# Side-chain changes in a minibinder against ProQ

The binder covers a mostly helical surface of ProQ, the activator of the osmoprotectant transporter ProP, from Pseudomonadota. On this surface, methionine, isoleucine and tyrosine side chains form a nonpolar patch bordered by lysines and arginines. The binder has 72 residues and meets it with three helices and a loop.

Target sequence: MIKGWLENHAVFRDCLPLAIGIDKQLLALYPQTERKILRMALRYHTSSMRYLKAMEKATVRHNLDGSAADEVPDSHREHAAEQMRERLRKEAERRKSQRQAEAAAAEERQRAEKLEQLAAKFSRR

Starting binder sequence: SLDFNDEELFDAFDEFAEALQNGESTSGLADGAAAVLHFFEPNPPYPGYDADEETQRLSREFMEYLRQAAAQ

Modelled complex:
């Protein structure tokens, strides 16, 4: 499905800001497409970092044929920026959790070594 | 595997969507479905400030298909 859109439509291939109602334009060209699958495919594409970066700087949306559609309001650019910040925040939290788990594992290993050294000292008899 | 790169994730989504579109079995798509599920969970529905009730319902139905396929 999406591979066909990339092959046939520059607005998807070039990751341009998409017109409001692009789903209706796609249904006109691909009338056998189930609406739930179409909407989820659009959600997948528009949730990509590439698309969010395009929307953050967007001024004009594009119809399926590439022609200019509506202007992008400031609120839509702000929403894209917010989504990008949230994804970066989640990635930073994931890396922090990984470092903490690695540090805890290293501490446990060091503690185990210290206990073995103490046990060896008491065994001199 | 849940560590799909962008290309693998794209292919997994497109393969899963195509199977549903054609009424085909999603057997053998469990790892791909799991990866797609994890991609969608933190991301909001398609654009606008307010997703309508129909979009939210359709999203929940699709997510259920992903969950079922991932559990196979």
């Amino acid at each position: 499905m999406i591979k066909g859109w990339l092959e046939n439509h520059a607005v998807f291939r070039d990751c341009l800001p998409l017109a409001i109602g692009i789903d209706k334009q796609l249904l006109a060209l691909y009338p056998q497409t189930e609406r739930k699958i179409l909407r989820m495919a659009l959600r997948y594409h528009t949730s990509s970092m590439r698309y969010l970066k395009a929307m953050e700087k967007a001024t004009v949306r594009h119809n399926l044929d590439g022609s200019a559609a509506d202007e992008v309001p400031d609120s839509h650019r702000e929403h894209a920026a917010e989504q990008m910040r949230e994804r970066l925040r989640k990635e930073a939290e994931r890396r922090k959790s990984q470092r903490q788990a690695e540090a805890a594992a290293a501490e446990e290993r060091q503690r185990a070594e210290k206990l073995e050294q103490l046990a060896a000292k008491f065994s001199r008899r | 595997s849940l560590d799909f790169n962008d290309e693998e994730l794209f292919d997994a989504f497109d393969e899963f969507a195509e199977a549903l579109q054609n009424g085909e079995s999603t057997s053998g798509l469990a790892d791909g479905a799991a990866a797609v599920l994890h991609f969608f969970e933190p991301n909001p529905p398609y654009p606008g400030y307010d997703a309508d009730e129909e979009t939210q319902r359709l999203s929940r139905e699709f997510m259920e298909y992903l969950r079922q396929a991932a559990a196979q």

All structures and binding effects described here, however plausible, are computed predictions and have not been measured. Each candidate makes one change to the best design so far, and only an improvement is carried forward.

1. Gln21Ile changes a residue in the binder's first helix that hydrogen-bonds to the backbone of target Gln32 and Glu34 and rests against Thr33. Once Gln21Ile is in the sequence, affinity is predicted to be lower. The candidate cannot be placed reliably on the target, so its contacts are unknown. Isoleucine has no side-chain amide, and losing those hydrogen bonds is a likely cause.

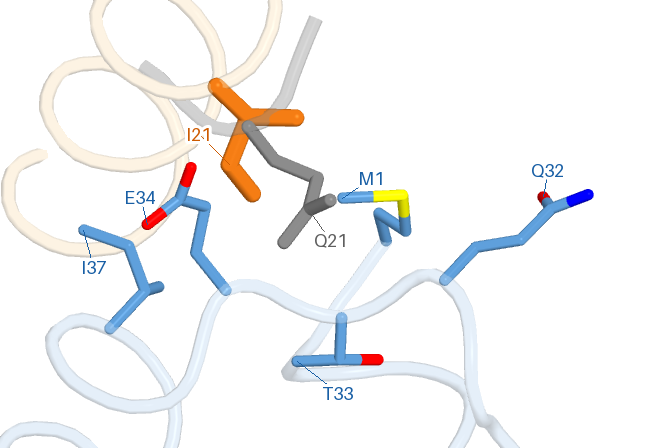
Gln21Ile near target Met1, Gln32, Thr33, Glu34 and Ile37, with the old side chain in gray, the new one in orange and target residues in blue. Each close-up shows one of several predicted models, with close polar atoms joined by dashes; the text follows the consensus of the predictions, so the two can differ.

2. Glu54Pro alters a third-helix residue that only grazes target Arg35 and Arg39. Predicted affinity is diminished versus the best design so far. No dependable bound structure emerges. Proline lacks the backbone NH that a helix uses for hydrogen bonding, and it also removes a negative charge near two arginines. Either could contribute.

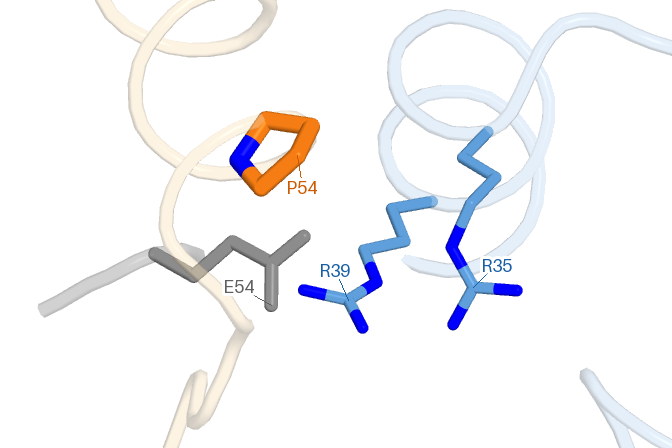
Glu54Pro laid onto the earlier design's pose, beside target Arg35 and Arg39.

3. Leu9Val shortens a first-helix side chain that lies against target Tyr44. The computed verdict on this variant is a roughly equivalent binder, so leucine stays. Valine still reaches Tyr44, although binder Ser59 loses its hydrogen bond to target Arg43. A smaller nonpolar group appears sufficient for this contact.

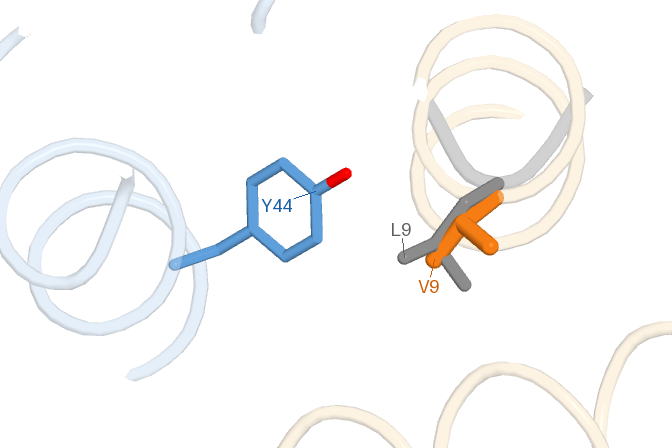
Leu9Val next to target Tyr44.

4. Asp14Pro replaces a first-helix aspartate that touches target Met1 and hydrogen-bonds to the backbone of Met1 and Ile2. With Asp14Pro in place, affinity is expected to be lower. How the candidate would sit on the target is uncertain. Aspartate suits the exposed NH groups at the start of a target helix, whereas proline's side chain cannot accept their hydrogen bonds and may distort the binder's own helix.

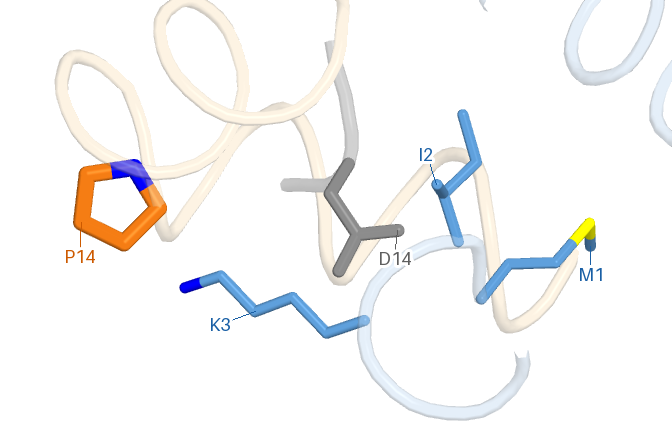
Asp14Pro overlaid on the earlier design's pose, with target Met1, Ile2 and Lys3.

5. Phe40Val removes a second-helix ring that contacts target Met40, Arg43 and Tyr44, at a position whose backbone also hydrogen-bonds to Arg43. Modelled affinity is roughly retained, and the change is not kept. Valine preserves the backbone bond and touches target Tyr44 and Ser47, while binder Phe39 gains contact with target Ser48 and Arg87. Binder Asp14 and Gln21 lose some of their contacts, so gains and losses may cancel.

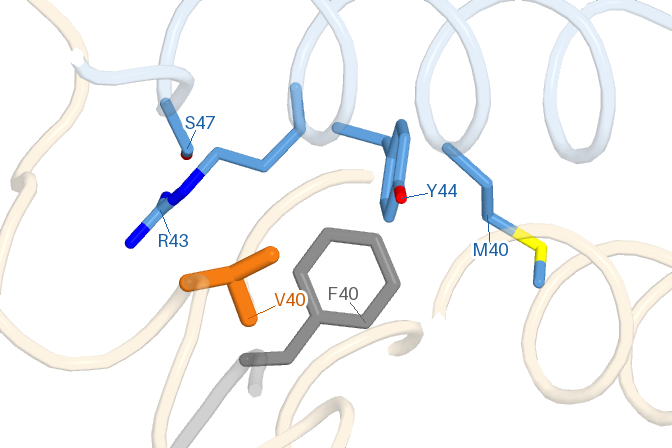
Phe40Val among target Met40, Arg43, Tyr44 and Ser47.

6. Pro44Gly changes a binder loop residue that lightly brushes target Arg43 and Gln83. For this variant, the predicted verdict is an impaired binder. It has no trustworthy placement, and proline's faint contacts do little to explain the loss. Proline restricts the backbone while glycine frees it, so the loop may become harder to hold in a binding shape.

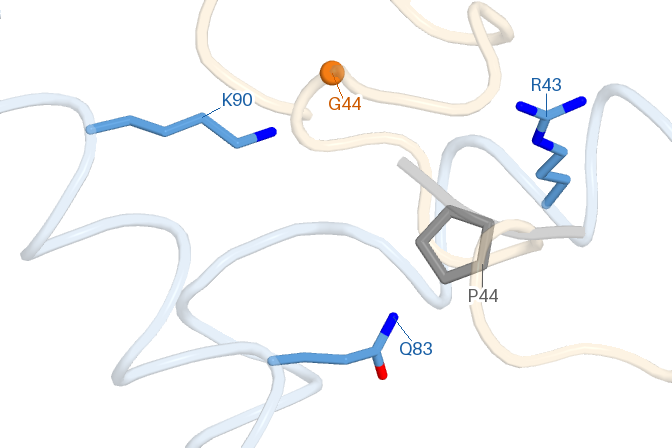
Pro44Gly laid onto the earlier design's pose, near target Arg43, Gln83 and Lys90.

7. Asn43Glu puts an acid at a binder loop position whose backbone hydrogen-bonds to target Arg43. Once it is in the sequence, predicted affinity is about unchanged, and asparagine stays. Glutamate forms a salt bridge with that arginine, but both the backbone bond and the bond from binder Ser59 disappear, and packing shifts elsewhere. The new charge pair seems merely to replace what is lost.

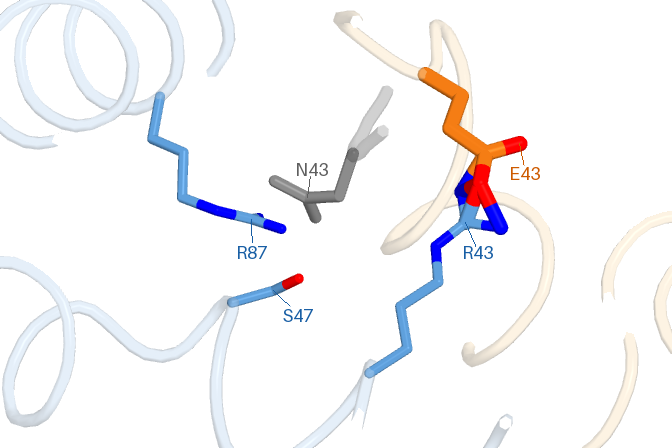
Asn43Glu with target Arg43, Ser47 and Arg87.

8. Gly48Glu adds a side chain at a loop position with no consistent target contact. Predicted affinity is improved over the best design so far, and the change is carried forward. Glutamate only skims target His76, and binder Ser59 loses its hydrogen bond to target Arg43, so the contacts do not explain the gain. Attraction to the basic target surface and a less flexible loop are both possibilities.

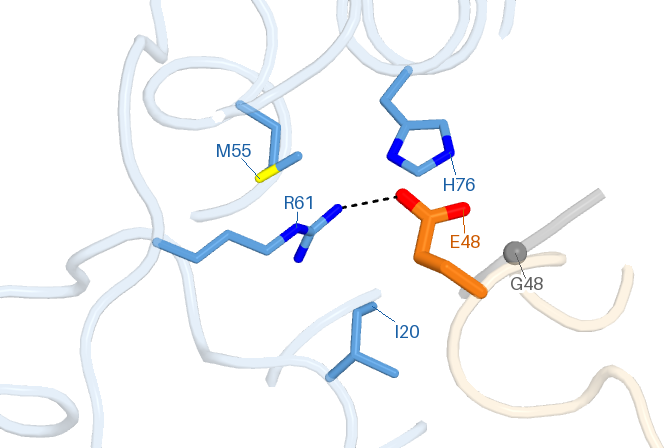
Gly48Glu near target Ile20, Met55, Arg61 and His76.

9. Tyr49Gly strips the side chain from the next loop residue, which now hydrogen-bonds to target Arg61. The computed verdict is a severely impaired binder. No reliable complex is obtained. Glycine gives up both the hydroxyl and the broad aromatic surface while loosening the backbone, which suggests that tyrosine anchors this part of the loop.

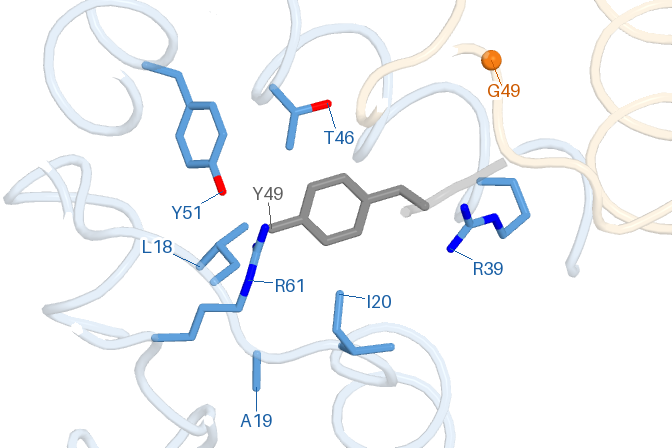
Tyr49Gly overlaid on the earlier design's pose, with target Leu18, Ala19, Ile20, Arg39, Thr46, Tyr51 and Arg61.

10. Asp14Lys reverses the charge of the binder residue that hydrogen-bonds to the backbone of target Met1 and Ile2. With lysine in the sequence, affinity is predicted to be much lower. The bound arrangement is unresolved. Lysine cannot accept these hydrogen bonds, and it brings positive charge near target Lys3. Because lysine fits helices well, this result and the proline result together point to a need for aspartate's chemistry.

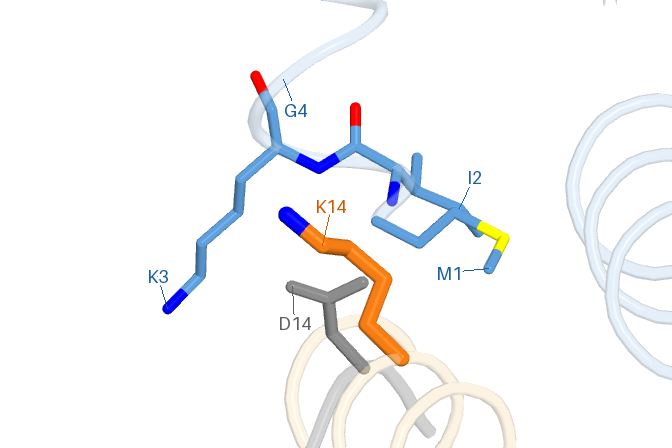
Asp14Lys laid onto the earlier design's pose, beside target Met1, Ile2, Lys3 and Gly4.

11. Tyr46Leu exchanges a loop aromatic that rests on target His79 for a smaller, branched side chain. Modelled affinity improves on the best design so far, and Leu46 joins Glu48. Leucine nestles against target Leu52, His79 and Gln83. The backbones of binder Pro44 and Pro45 gain hydrogen bonds to target Gln83, and binder Glu48 gains one to target His79. Leucine probably fits where the ring does not, letting the surrounding loop settle against the target.

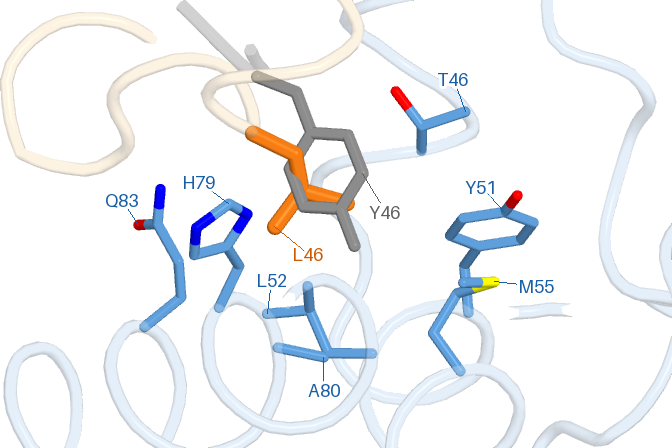
Tyr46Leu among target Thr46, Tyr51, Leu52, Met55, His79, Ala80 and Gln83.

12. Phe10Arg replaces a first-helix ring lying against target Lys3, Leu6 and Tyr44. The predicted verdict is an improved binder, and Arg10 is kept. Arginine contacts target Ile2, Leu6 and Tyr44, and its backbone hydrogen-bonds to Tyr44. Binder Asp14 gains contact with target Ile2 and a hydrogen bond to the Lys3 backbone, while binder Asp11 loses its salt bridge to that lysine. Arginine's long hydrocarbon stem may supply the packing while allowing Asp14 to seat more closely.

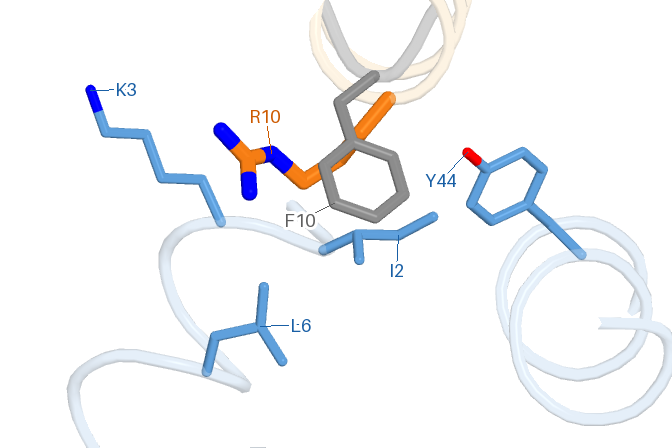
Phe10Arg with target Ile2, Lys3, Leu6 and Tyr44.

13. Arg10His puts a short, polar ring in place of the arginine that spans target Ile2, Leu6 and Tyr44. Once histidine is there, affinity is expected to be lower, so arginine stays. Histidine adds a hydrogen bond to Tyr44, and the salt bridge from binder Asp11 to target Lys3 returns, but the Leu6 contact is gone. Shorter reach may outweigh the new polar contacts. Phenylalanine also reaches Leu6, however, so that contact cannot be arginine's whole advantage.

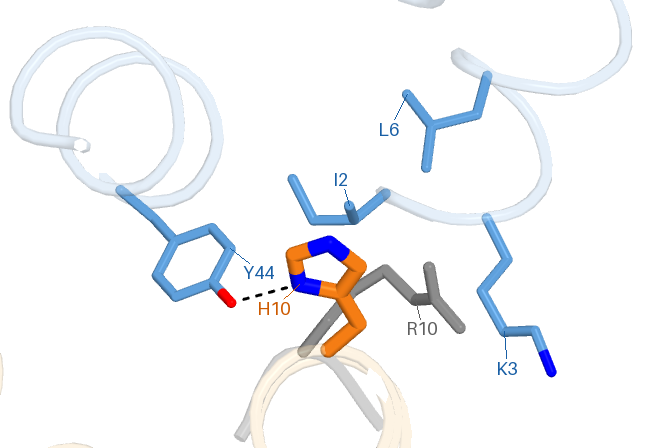
Arg10His beside target Ile2, Lys3, Leu6 and Tyr44.

14. Leu46Tyr restores the original loop residue where leucine now touches target Tyr51, Leu52, His79 and Gln83. Predicted affinity is greatly diminished versus the best design so far. Tyrosine makes no lasting target contact, and binder Pro44 and Pro45 lose their backbone hydrogen bonds to target Gln83. Those bonds arrive with leucine and leave with it, supporting the idea that this side chain positions its neighbors.

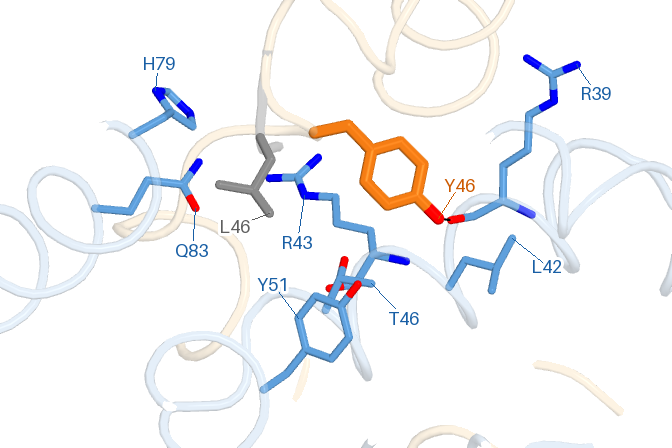
Leu46Tyr near target Arg39, Leu42, Arg43, Thr46, Tyr51, His79 and Gln83.

15. Glu54Asp shortens a third-helix acid that now forms a salt bridge with target Arg35. The modelled verdict is an approximately equivalent binder, and glutamate remains. Aspartate makes the same salt bridge, probably because the flexible arginine can meet an acid of either length.

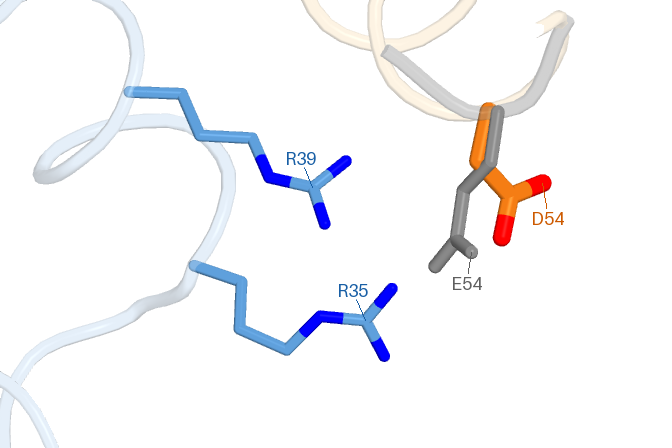
Glu54Asp next to target Arg35 and Arg39.

16. Leu58Glu introduces a charge where a third-helix leucine leans on target Arg35 and Lys36. With Leu58Glu in the sequence, predicted affinity is essentially unchanged, so leucine stays. Glutamate forms salt bridges with target Arg35 and Arg39 and still touches Lys36, while binder Met63 loses contact with target Met40. The lost packing and the cost of drawing charges out of water may offset the new attraction.

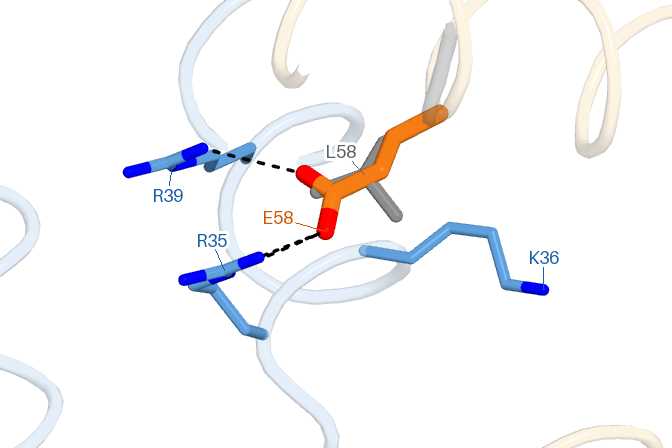
Leu58Glu with target Arg35, Lys36 and Arg39.

The best design overall is Phe10Arg/Tyr46Leu/Gly48Glu, from candidate 12, and it is predicted to bind far better than the starting design.

Final binder sequence: SLDFNDEELRDAFDEFAEALQNGESTSGLADGAAAVLHFFEPNPPLPEYDADEETQRLSREFMEYLRQAAAQ

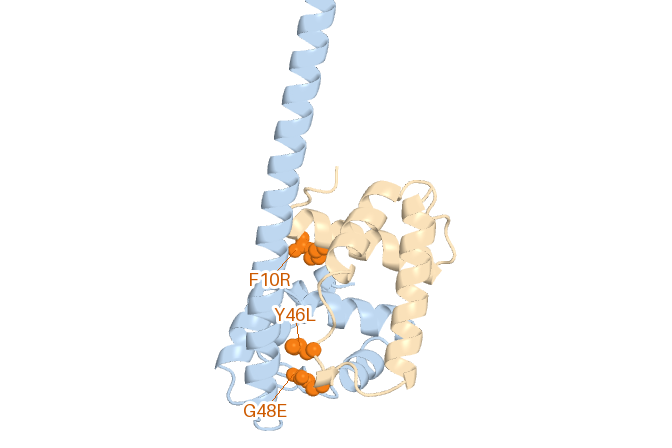
The whole final complex, with the target in pale blue, the binder in pale orange and the Phe10Arg/Tyr46Leu/Gly48Glu side chains as orange spheres.

Against this target, the predictions favor a nonpolar center with well-placed polar groups around it. In the confidently modelled final interface, binder Leu9, Phe13, Phe39, Phe40, Phe62 and Met63 cover the patch around target Met40 and Tyr44, and valine is tolerated at binder position 9 or 40. On the first helix, the predictions prefer arginine to phenylalanine or histidine at position 10, with Asp14 and Gln21 satisfying exposed target backbone.

In the binder loop, they favor a rigid Pro44, a compact, nonpolar Leu46 against target Tyr51, Leu52, His79 and Gln83, and an aromatic Tyr49 that hydrogen-bonds to target Tyr51 and Arg61. Binder position 48 suits glutamate, which pairs with target Arg61 in the final model. The third helix is more permissive, accepting either acid at position 54 and leucine or glutamate at 58.

The predictions argue against proline at binder helix positions 14 and 54, lysine at 14, isoleucine at 21, glycine at 44 or 49, and tyrosine at 46. Although the target surface is rich in positive charge, an added salt bridge does not by itself ensure higher predicted affinity.